Side-chain substitutions in a nanobody designed against an ArsR regulatory protein

The target was an ArsR regulatory protein from candidate phyla bacteria, with the sequence: MKKDYELLNKLKALSDGTRLEIVALLIEKKMCVCELSKILNMSQPRVSRHLKILTDSGILDYEKTAQKVFYSVKRKDPLNEKFFKIIKGERREKRKNKNSICLC

The starting nanobody, numbered sequentially rather than by an antibody scheme, was: QVQLVESGGGSVQAGGSLRLSCVASGDISNIRIMGWFRQAPGKEREGVAALITGNGAAYYADSVKGRFTVSLDNAKNTVYLQMNSLKPEDTALYYCAAILRILSLEIHEDDADYWGQGTQVTVSA

Predicted starting complex, target first:
């Protein structure tokens, strides 16, 4: 698979408001479908569909436990790290937990 | 293009109650979070409460948990902050904020896309 095809697939996966939200959240913490569904106010089947698109593009990883699948952003991918830097934004890293409200 | 207008501020004695209102108008269908922030003189603006508009889930700063309640009236496009058991340290300018995307588990003032003008709350000892 050519490098330009890989870039295109990742860009297509990120060209959705919900998928940008999912990636932004998973940069901070690995989560299961149930946690994402609650925060995003979205049905679990719909969240699962977005997660599949992101996983198939190589942006996310998952790990299975006995009963749950936890998703995380796929590190150790230079292209992903560039996207994560843009999505995370410098200011969020500098202002963690201070004067904020946790959605936890 | 969203407009936010706060009201309900005022002066009250410690232990008293106030209810703040924030009316949202304009292109409000895309708002994912409505938040309340406050700024005391000489301090940084801090988050007080946040509400996810779709399901009404509410989140609070530790300093106000159990005393403050945020709620939404969809019919009036109005978010409320009920403030009970007020303390002098709650004295601040209170701002309503609208957030279009949920891009962090920690909601900070830098995440707000729109702001109201603020309403003053003063709690005397």
């Amino acid at each position: 698979m050519k490098k330009d095809y890989e870039l295109l697939n990742k860009l297509k996966a990120l060209s959705d408001g919900t998928r940008l939200e999912i990636v932004a959240l998973l940069i901070e913490k690995k989560m299961c479908v149930c946690e994402l569904s609650k925060i995003l106010n979205m049905s679990q089947p719909r969240v699962s569909r977005h997660l599949k698109i992101l996983t198939d593009s190589g942006i996310l990883d998952y790990e299975k436990t006995a009963q749950k699948v936890f998703y995380s952003v796929k590190r150790k991918d230079p292209l992903n790290e560039k996207f994560f830097k843009i999505i995370k934004g410098e200011r969020r890293e500098k202002r963690k937990n201070k004067n904020s409200i946790c959605l936890c | 293009q969203v407009q936010l207008v706060e009201s309900g501020g005022g002066s009250v004695q410690a232990g008293g109650s106030l209810r703040l209102s924030c009316v949202a108008s304009g292109d409000i269908s895309n708002i994912r979070i409505m938040g309340w922030f406050r700024q005391a003189p000489g301090k940084e603006r801090e988050g007080v409460a946040a509400l996810i508009t779709g399901n009404g889930a509410a989140y609070y700063a530790d300093s106000v948990k159990g005393r403050f309640t945020v709620s939404l009236d969809n019919a009036k496009n109005t978010v409320y902050l009920q403030m009970n058991s007020l303390k002098p340290e709650d004295t601040a300018l209170y701002y309503c904020a609208a957030i279009l995307r949920i891009l962090s588990l920690e909601i900070h003032e830098d995440d707000a896309d729109y702001w109201g003008q603020g309403t003053q709350v003063t709690v005397s000892a």

All structures and outcomes described here were predicted by computation, and no binding was measured.

1. Substituting serine 104 to tyrosine in the binder's CDR3 loop was expected to weaken the complex, so the starting design remained the current lead. Ser104 had hydrogen-bonded to target Glu28. The tyrosine instead reached the backbone of target Lys88 and lay against Lys88 and Arg92. These new contacts apparently did not compensate for losing a small hydroxyl group placed beside the glutamate.

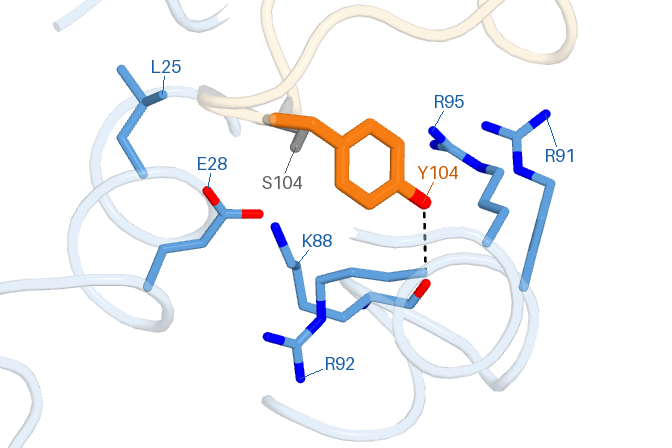
Serine 104 to tyrosine near target Glu28, Lys88 and Arg92, with the old side chain gray, the new one orange and target residues blue. Here and below, any dashes link polar atoms that lie close in one sampled model; the text counts only contacts that most of the models share.

2. The candidate combining leucine 103 to tryptophan and serine 104 to lysine lost heavily to the current lead on predicted affinity. Binder Leu103 had rested against target Glu21, Ala24 and Arg92; the tryptophan added Leu20 but left Arg92. Lys104 only grazed Glu28 despite their opposite charges, and the salt bridge from binder Asp111 to target Arg92 disappeared. Either substitution could have been responsible.

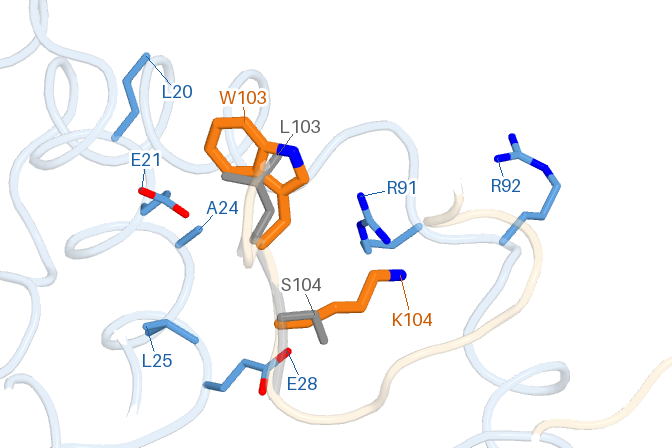
Leucine 103 to tryptophan and serine 104 to lysine, with target Leu20, Glu21, Ala24, Glu28 and Arg92.

3. With isoleucine 52 to phenylalanine and asparagine 55 to arginine, both in CDR2, the candidate performed worse than the current lead in the prediction. Phe52 kept the isoleucine's contact with target Ile39 and added target Leu103, while Arg55 lay against target Asn41 as the asparagine had. The contacts did not explain the decline.

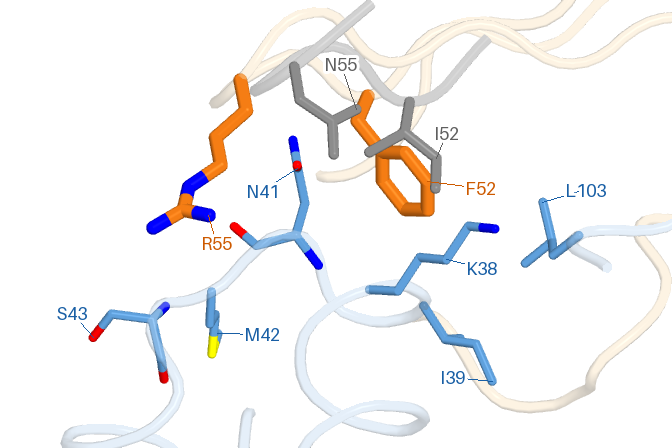
Isoleucine 52 to phenylalanine and asparagine 55 to arginine, with target Ile39, Asn41 and Leu103.

4. The candidate carrying arginine 32 to tyrosine in CDR1 and isoleucine 107 to phenylalanine in CDR3 was predicted to lose much of its affinity. Arg32 had formed a salt bridge with target Glu21 and a hydrogen bond to the backbone of target Leu40, whereas the tyrosine scarcely reached either. Phe107 retained backbone pairing with target Ile101, but its side chain contacted that residue instead of target Leu103. The two effects could not be separated here.

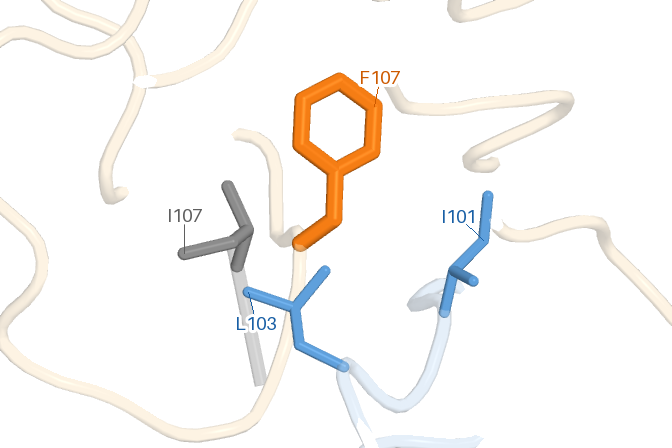
Isoleucine 107 to phenylalanine, with target Ile101 and Leu103.

5. Evaluation of isoleucine 52 to valine with glycine 54 to isoleucine placed the candidate below the current lead in predicted binding. The shorter valine lost target Ile39, while Ile54 settled against target Asn41, which the glycine had hardly approached. Exchanging a hydrophobic pairing for contact with a polar residue may have been unfavorable, as may the loss of glycine's flexibility.

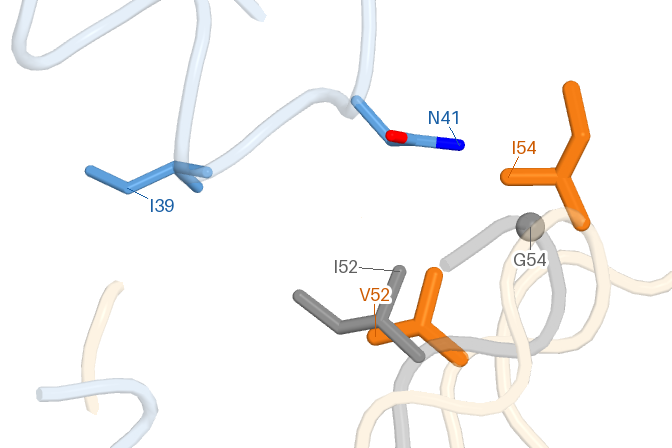
Isoleucine 52 to valine and glycine 54 to isoleucine, with target Ile39 and Asn41.

6. Changing serine 104 to glycine was expected to loosen the complex. Without a side chain, the position lost its hydrogen bond to target Glu28, and neighboring binder Leu103 lost contact with target Glu21. Since both smaller and larger replacements had given up the Glu28 bond and fared worse, the serine hydroxyl appeared useful in itself.

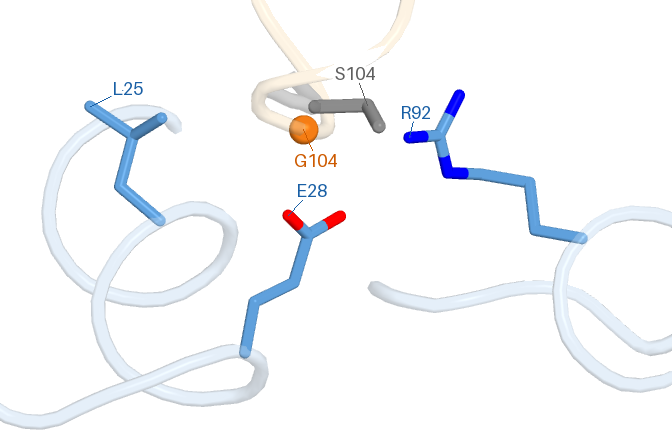
Serine 104 to glycine, with target Leu25, Glu28 and Arg92.

7. The isoleucine 102 to phenylalanine candidate, altered in CDR3, trailed the current lead on computed affinity. The ring preserved the backbone hydrogen bond to target Glu21 and the contact with Ile39, and also reached Leu25 and Leu40. However, binder Leu103 came away from target Glu21 and Ala24, suggesting that the added bulk was accommodated at its neighbor's expense.

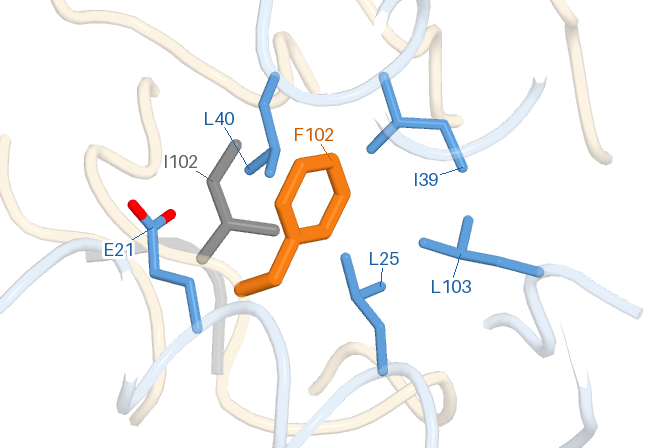
Isoleucine 102 to phenylalanine, with target Glu21, Leu25, Ile39 and Leu40.

8. With leucine 105 to glycine in CDR3, the modelled candidate performed far worse than the current lead. The leucine had nestled among target Leu25, Glu28, Lys29 and Met31. Glycine kept the backbone hydrogen bonds to target Glu28 and Leu103 but lost this packing, and the salt bridge from binder Asp111 to target Arg92 also broke. The hydrophobic side chain probably anchored the loop in a way that backbone bonds alone could not.

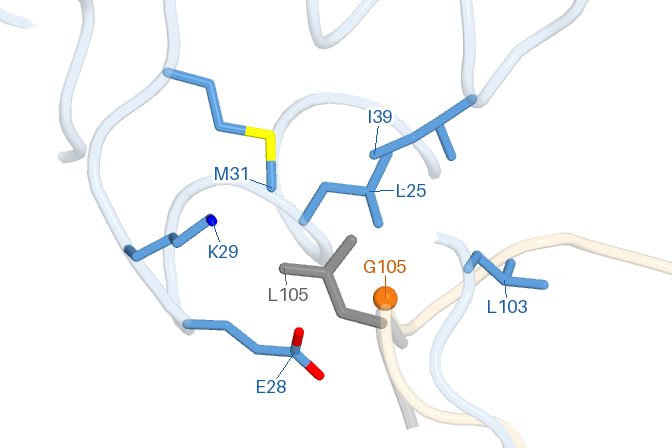
Leucine 105 to glycine, with target Leu25, Glu28, Lys29, Met31 and Leu103.

9. The arginine 32 to asparagine candidate was predicted to keep roughly the affinity of the current lead, and was not adopted. Asn32 made no lasting target contact, giving up the salt bridge to Glu21 and the hydrogen bond to Leu40. These interactions therefore seemed dispensable, and their loss alone was unlikely to account for candidate 4.

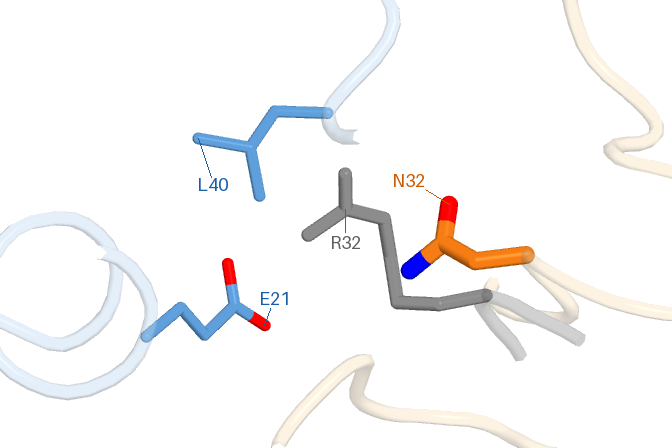
Arginine 32 to asparagine, with target Glu21 and Leu40.

10. Assessment of arginine 101 to lysine with leucine 103 to phenylalanine, both in CDR3, put the candidate above the current lead in predicted binding, and both were carried forward. Lys101 stayed against target Glu21 but lost Gly17. Phe103 kept the leucine's contacts with target Glu21, Ala24 and Arg92 and added Leu20, whereas the earlier tryptophan had reached Leu20 without retaining Arg92. A better fit of the ring was plausible, although this pair could not establish it.

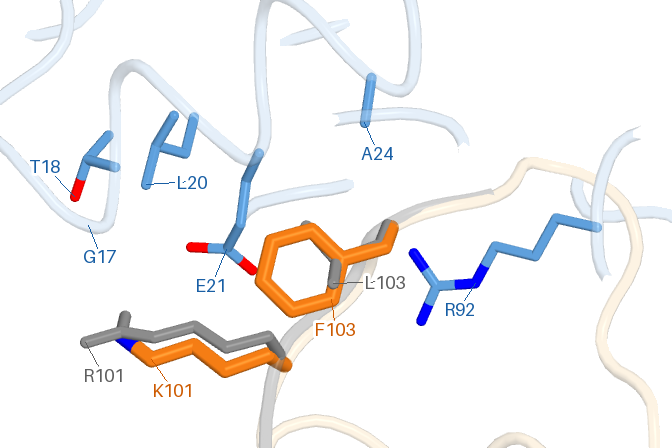
Arginine 101 to lysine and leucine 103 to phenylalanine, with target Gly17, Leu20, Glu21, Ala24 and Arg92.

11. Substituting isoleucine 52 to tryptophan was expected to weaken the complex greatly. The indole still touched target Ile39 and added target Leu103, but binder Asn55 lost a hydrogen bond to the backbone of target Lys38, and binder Glu106 lost target Asn97. The large ring may have disturbed the seating of the surrounding loops.

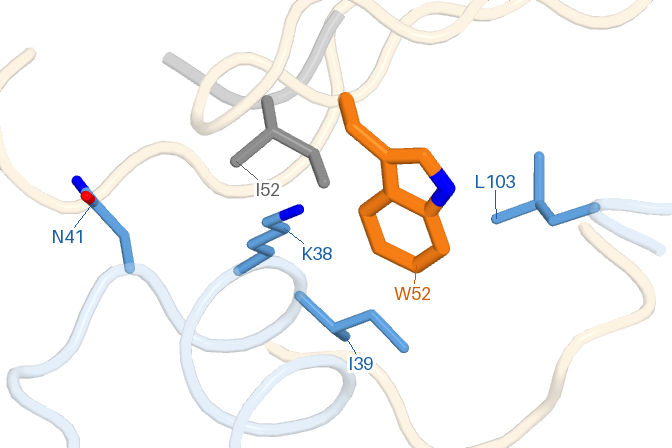
Isoleucine 52 to tryptophan, with target Lys38, Ile39, Asn41 and Leu103.

12. The candidate with lysine 101 to leucine and isoleucine 102 to leucine fell behind the current lead on predicted affinity. Leu101 remained against target Glu21 but offered no positive charge to complement it. Leu102 kept its backbone bond to Glu21 while trading target Ile39 for Leu25 and Leu103. Either the lost charge or the altered branching could have mattered.

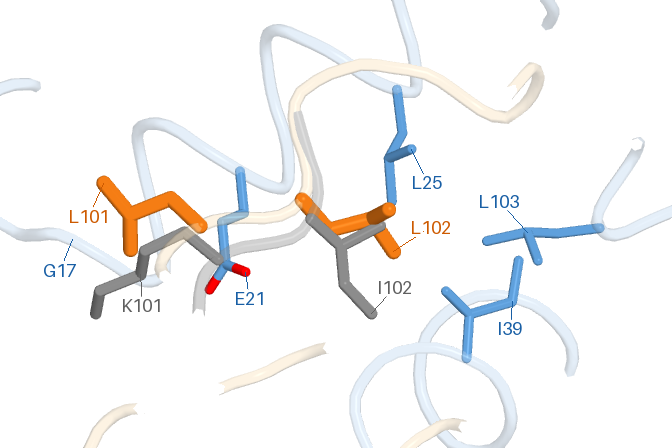
Lysine 101 to leucine and isoleucine 102 to leucine, with target Glu21, Leu25, Ile39 and Leu103.

13. With alanine 57 to tryptophan in CDR2, the candidate performed better in the prediction and became the current lead. The alanine had only brushed target Lys38, whereas the tryptophan packed against it, and binder Asn55 regained contact with target Asn41. A broad aromatic face suits the long aliphatic stem and charged tip of lysine, which probably explained the gain.

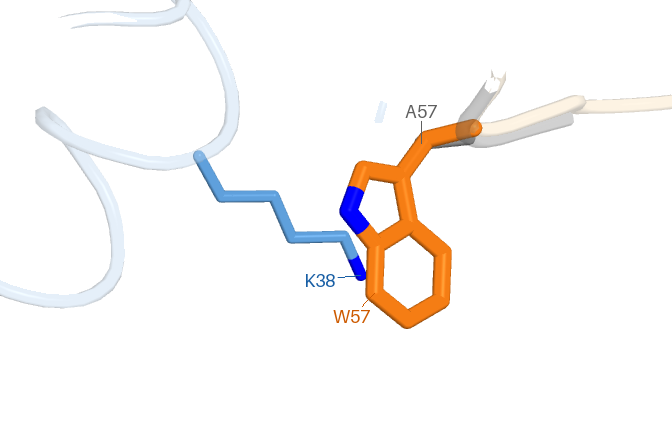
Alanine 57 to tryptophan, with target Lys38.

14. The candidate pairing tryptophan 57 to glutamate with isoleucine 102 to tyrosine was predicted to lose affinity sharply. Glu57 made no stable contact with target Lys38 despite its complementary charge, and binder Asn55 lost target Lys38 and Asn41. Tyr102 spread across more of the target and hydrogen-bonded to the Ile39 backbone, but binder Phe103 lost target Leu20. Both substitutions may have contributed, the tyrosine perhaps crowding its neighbor as phenylalanine had.

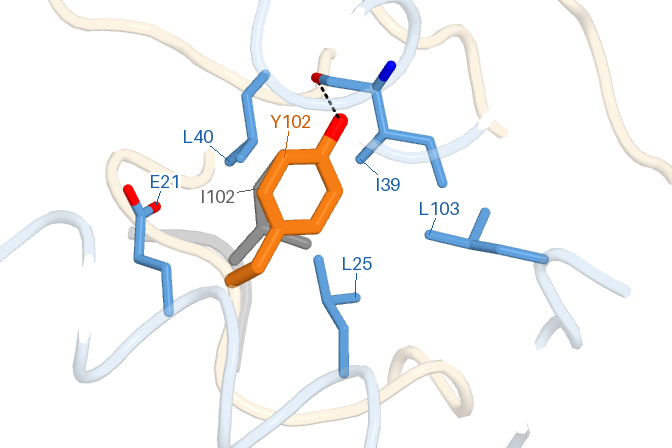
Isoleucine 102 to tyrosine, with target Glu21, Leu25, Ile39, Leu40 and Leu103.

15. The prediction for isoleucine 31 to threonine with lysine 101 to arginine placed the candidate above the current lead, which it replaced. Position 31, in CDR1, had no persistent target contact in either form. The restored arginine recovered target Gly17 and formed a salt bridge with Glu21, which the lysine had merely touched, while binder Ile102 gained target Leu103. The contacts pointed to the arginine, but an indirect effect of the threonine could not be excluded.

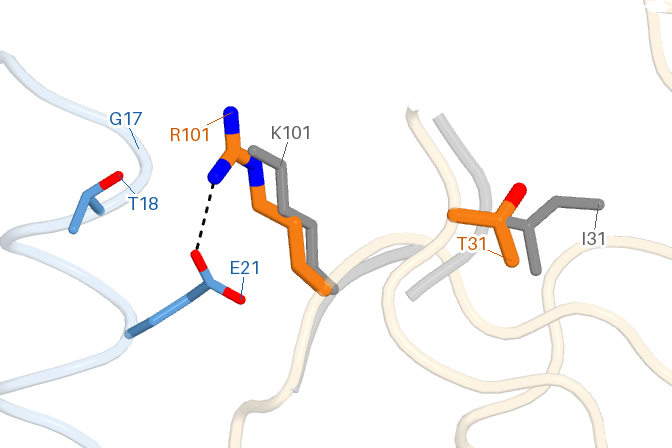
Isoleucine 31 to threonine and lysine 101 to arginine, with target Gly17, Thr18 and Glu21.

16. Changing isoleucine 52 to phenylalanine, this time alone, was expected to weaken the complex markedly. The ring kept target Ile39 and reached target Leu103, while binder Ile102 lost its own contact with that leucine. As with tryptophan, an aromatic side chain seemed too bulky here, although the small change in contacts hardly explained so large a decline.

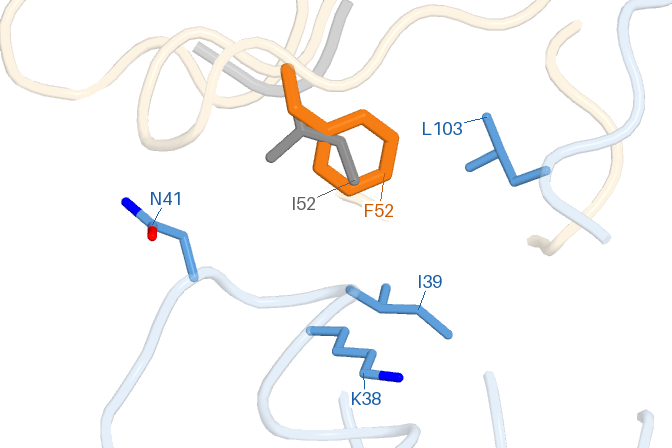
Isoleucine 52 to phenylalanine, with target Lys38, Ile39, Asn41 and Leu103.

17. The phenylalanine 103 to leucine candidate lost to the current lead on predicted affinity. The leucine held target Glu21, Ala24 and Arg92 but fell short of Leu20, and binder Ile102 lost target Leu103. This reversion isolated the benefit of phenylalanine, which probably arose from its reach to the hydrophobic Leu20.

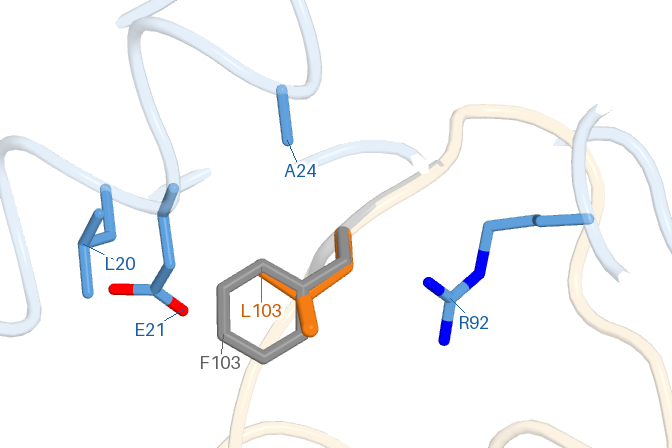
Phenylalanine 103 to leucine, with target Leu20, Glu21, Ala24 and Arg92.

18. With isoleucine 52 to proline and leucine 105 to phenylalanine, the modelled candidate performed worse than the current lead. Phe105 kept the backbone bonds and extended its packing beyond target Leu25 and Lys29 to Glu28, Met31, Ile39 and Leu103. Pro52, however, lost target Ile39, and binder Asn55 and Trp57 both detached from target Lys38. Proline may have distorted CDR2, leaving the merit of Phe105 unresolved.

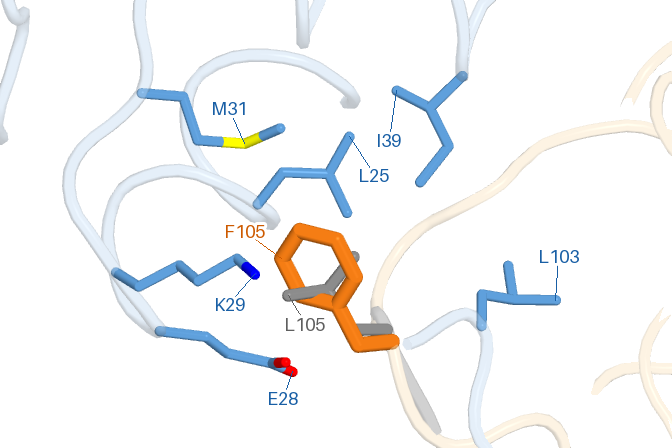
Leucine 105 to phenylalanine, with target Leu25, Glu28, Lys29, Met31, Ile39 and Leu103.

Candidate 15 was the best design overall, with a confidently modelled interface and much stronger predicted binding than the start. It retained isoleucine 31 to threonine, alanine 57 to tryptophan and leucine 103 to phenylalanine, and had the sequence: QVQLVESGGGSVQAGGSLRLSCVASGDISNTRIMGWFRQAPGKEREGVAALITGNGWAYYADSVKGRFTVSLDNAKNTVYLQMNSLKPEDTALYYCAAILRIFSLEIHEDDADYWGQGTQVTVSA

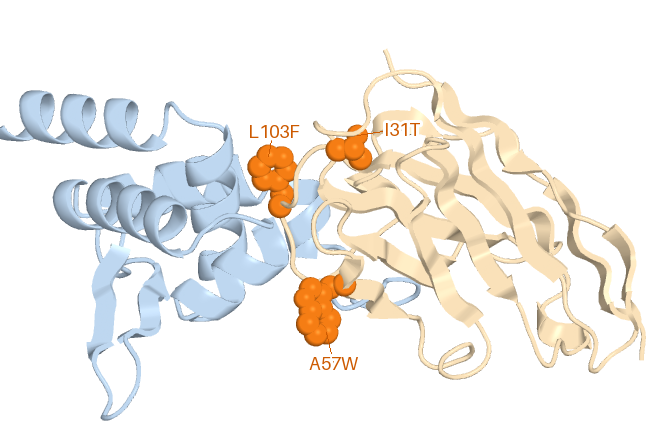
The final complex, with the target pale blue, the binder pale orange and side chains differing from the start as orange spheres.

The predictions favored a binder whose CDR3 carried most of the interface. They supported phenylalanine at 103 spanning target Leu20 to Arg92, serine at 104 hydrogen-bonding to target Glu28, and a hydrophobic leucine at 105 against target Leu25 and Lys29. Less directly, they supported arginine at 101 beside target Glu21. Backbone pairing of binder residues 105 and 107 with the target's C-terminal loop persisted in the final design. In CDR2, the predictions favored tryptophan at 57 against target Lys38, while the contacts of binder Arg32 in CDR1 appeared expendable.

Isoleucine was preferred at both 52 and 102, beside target Ile39. The predictions argued against aromatic rings at those positions, glycine at 104 or 105, and long side chains at 104. Added bulk was favored where it reached unused target surface, and generally not where it cost neighboring residues their contacts.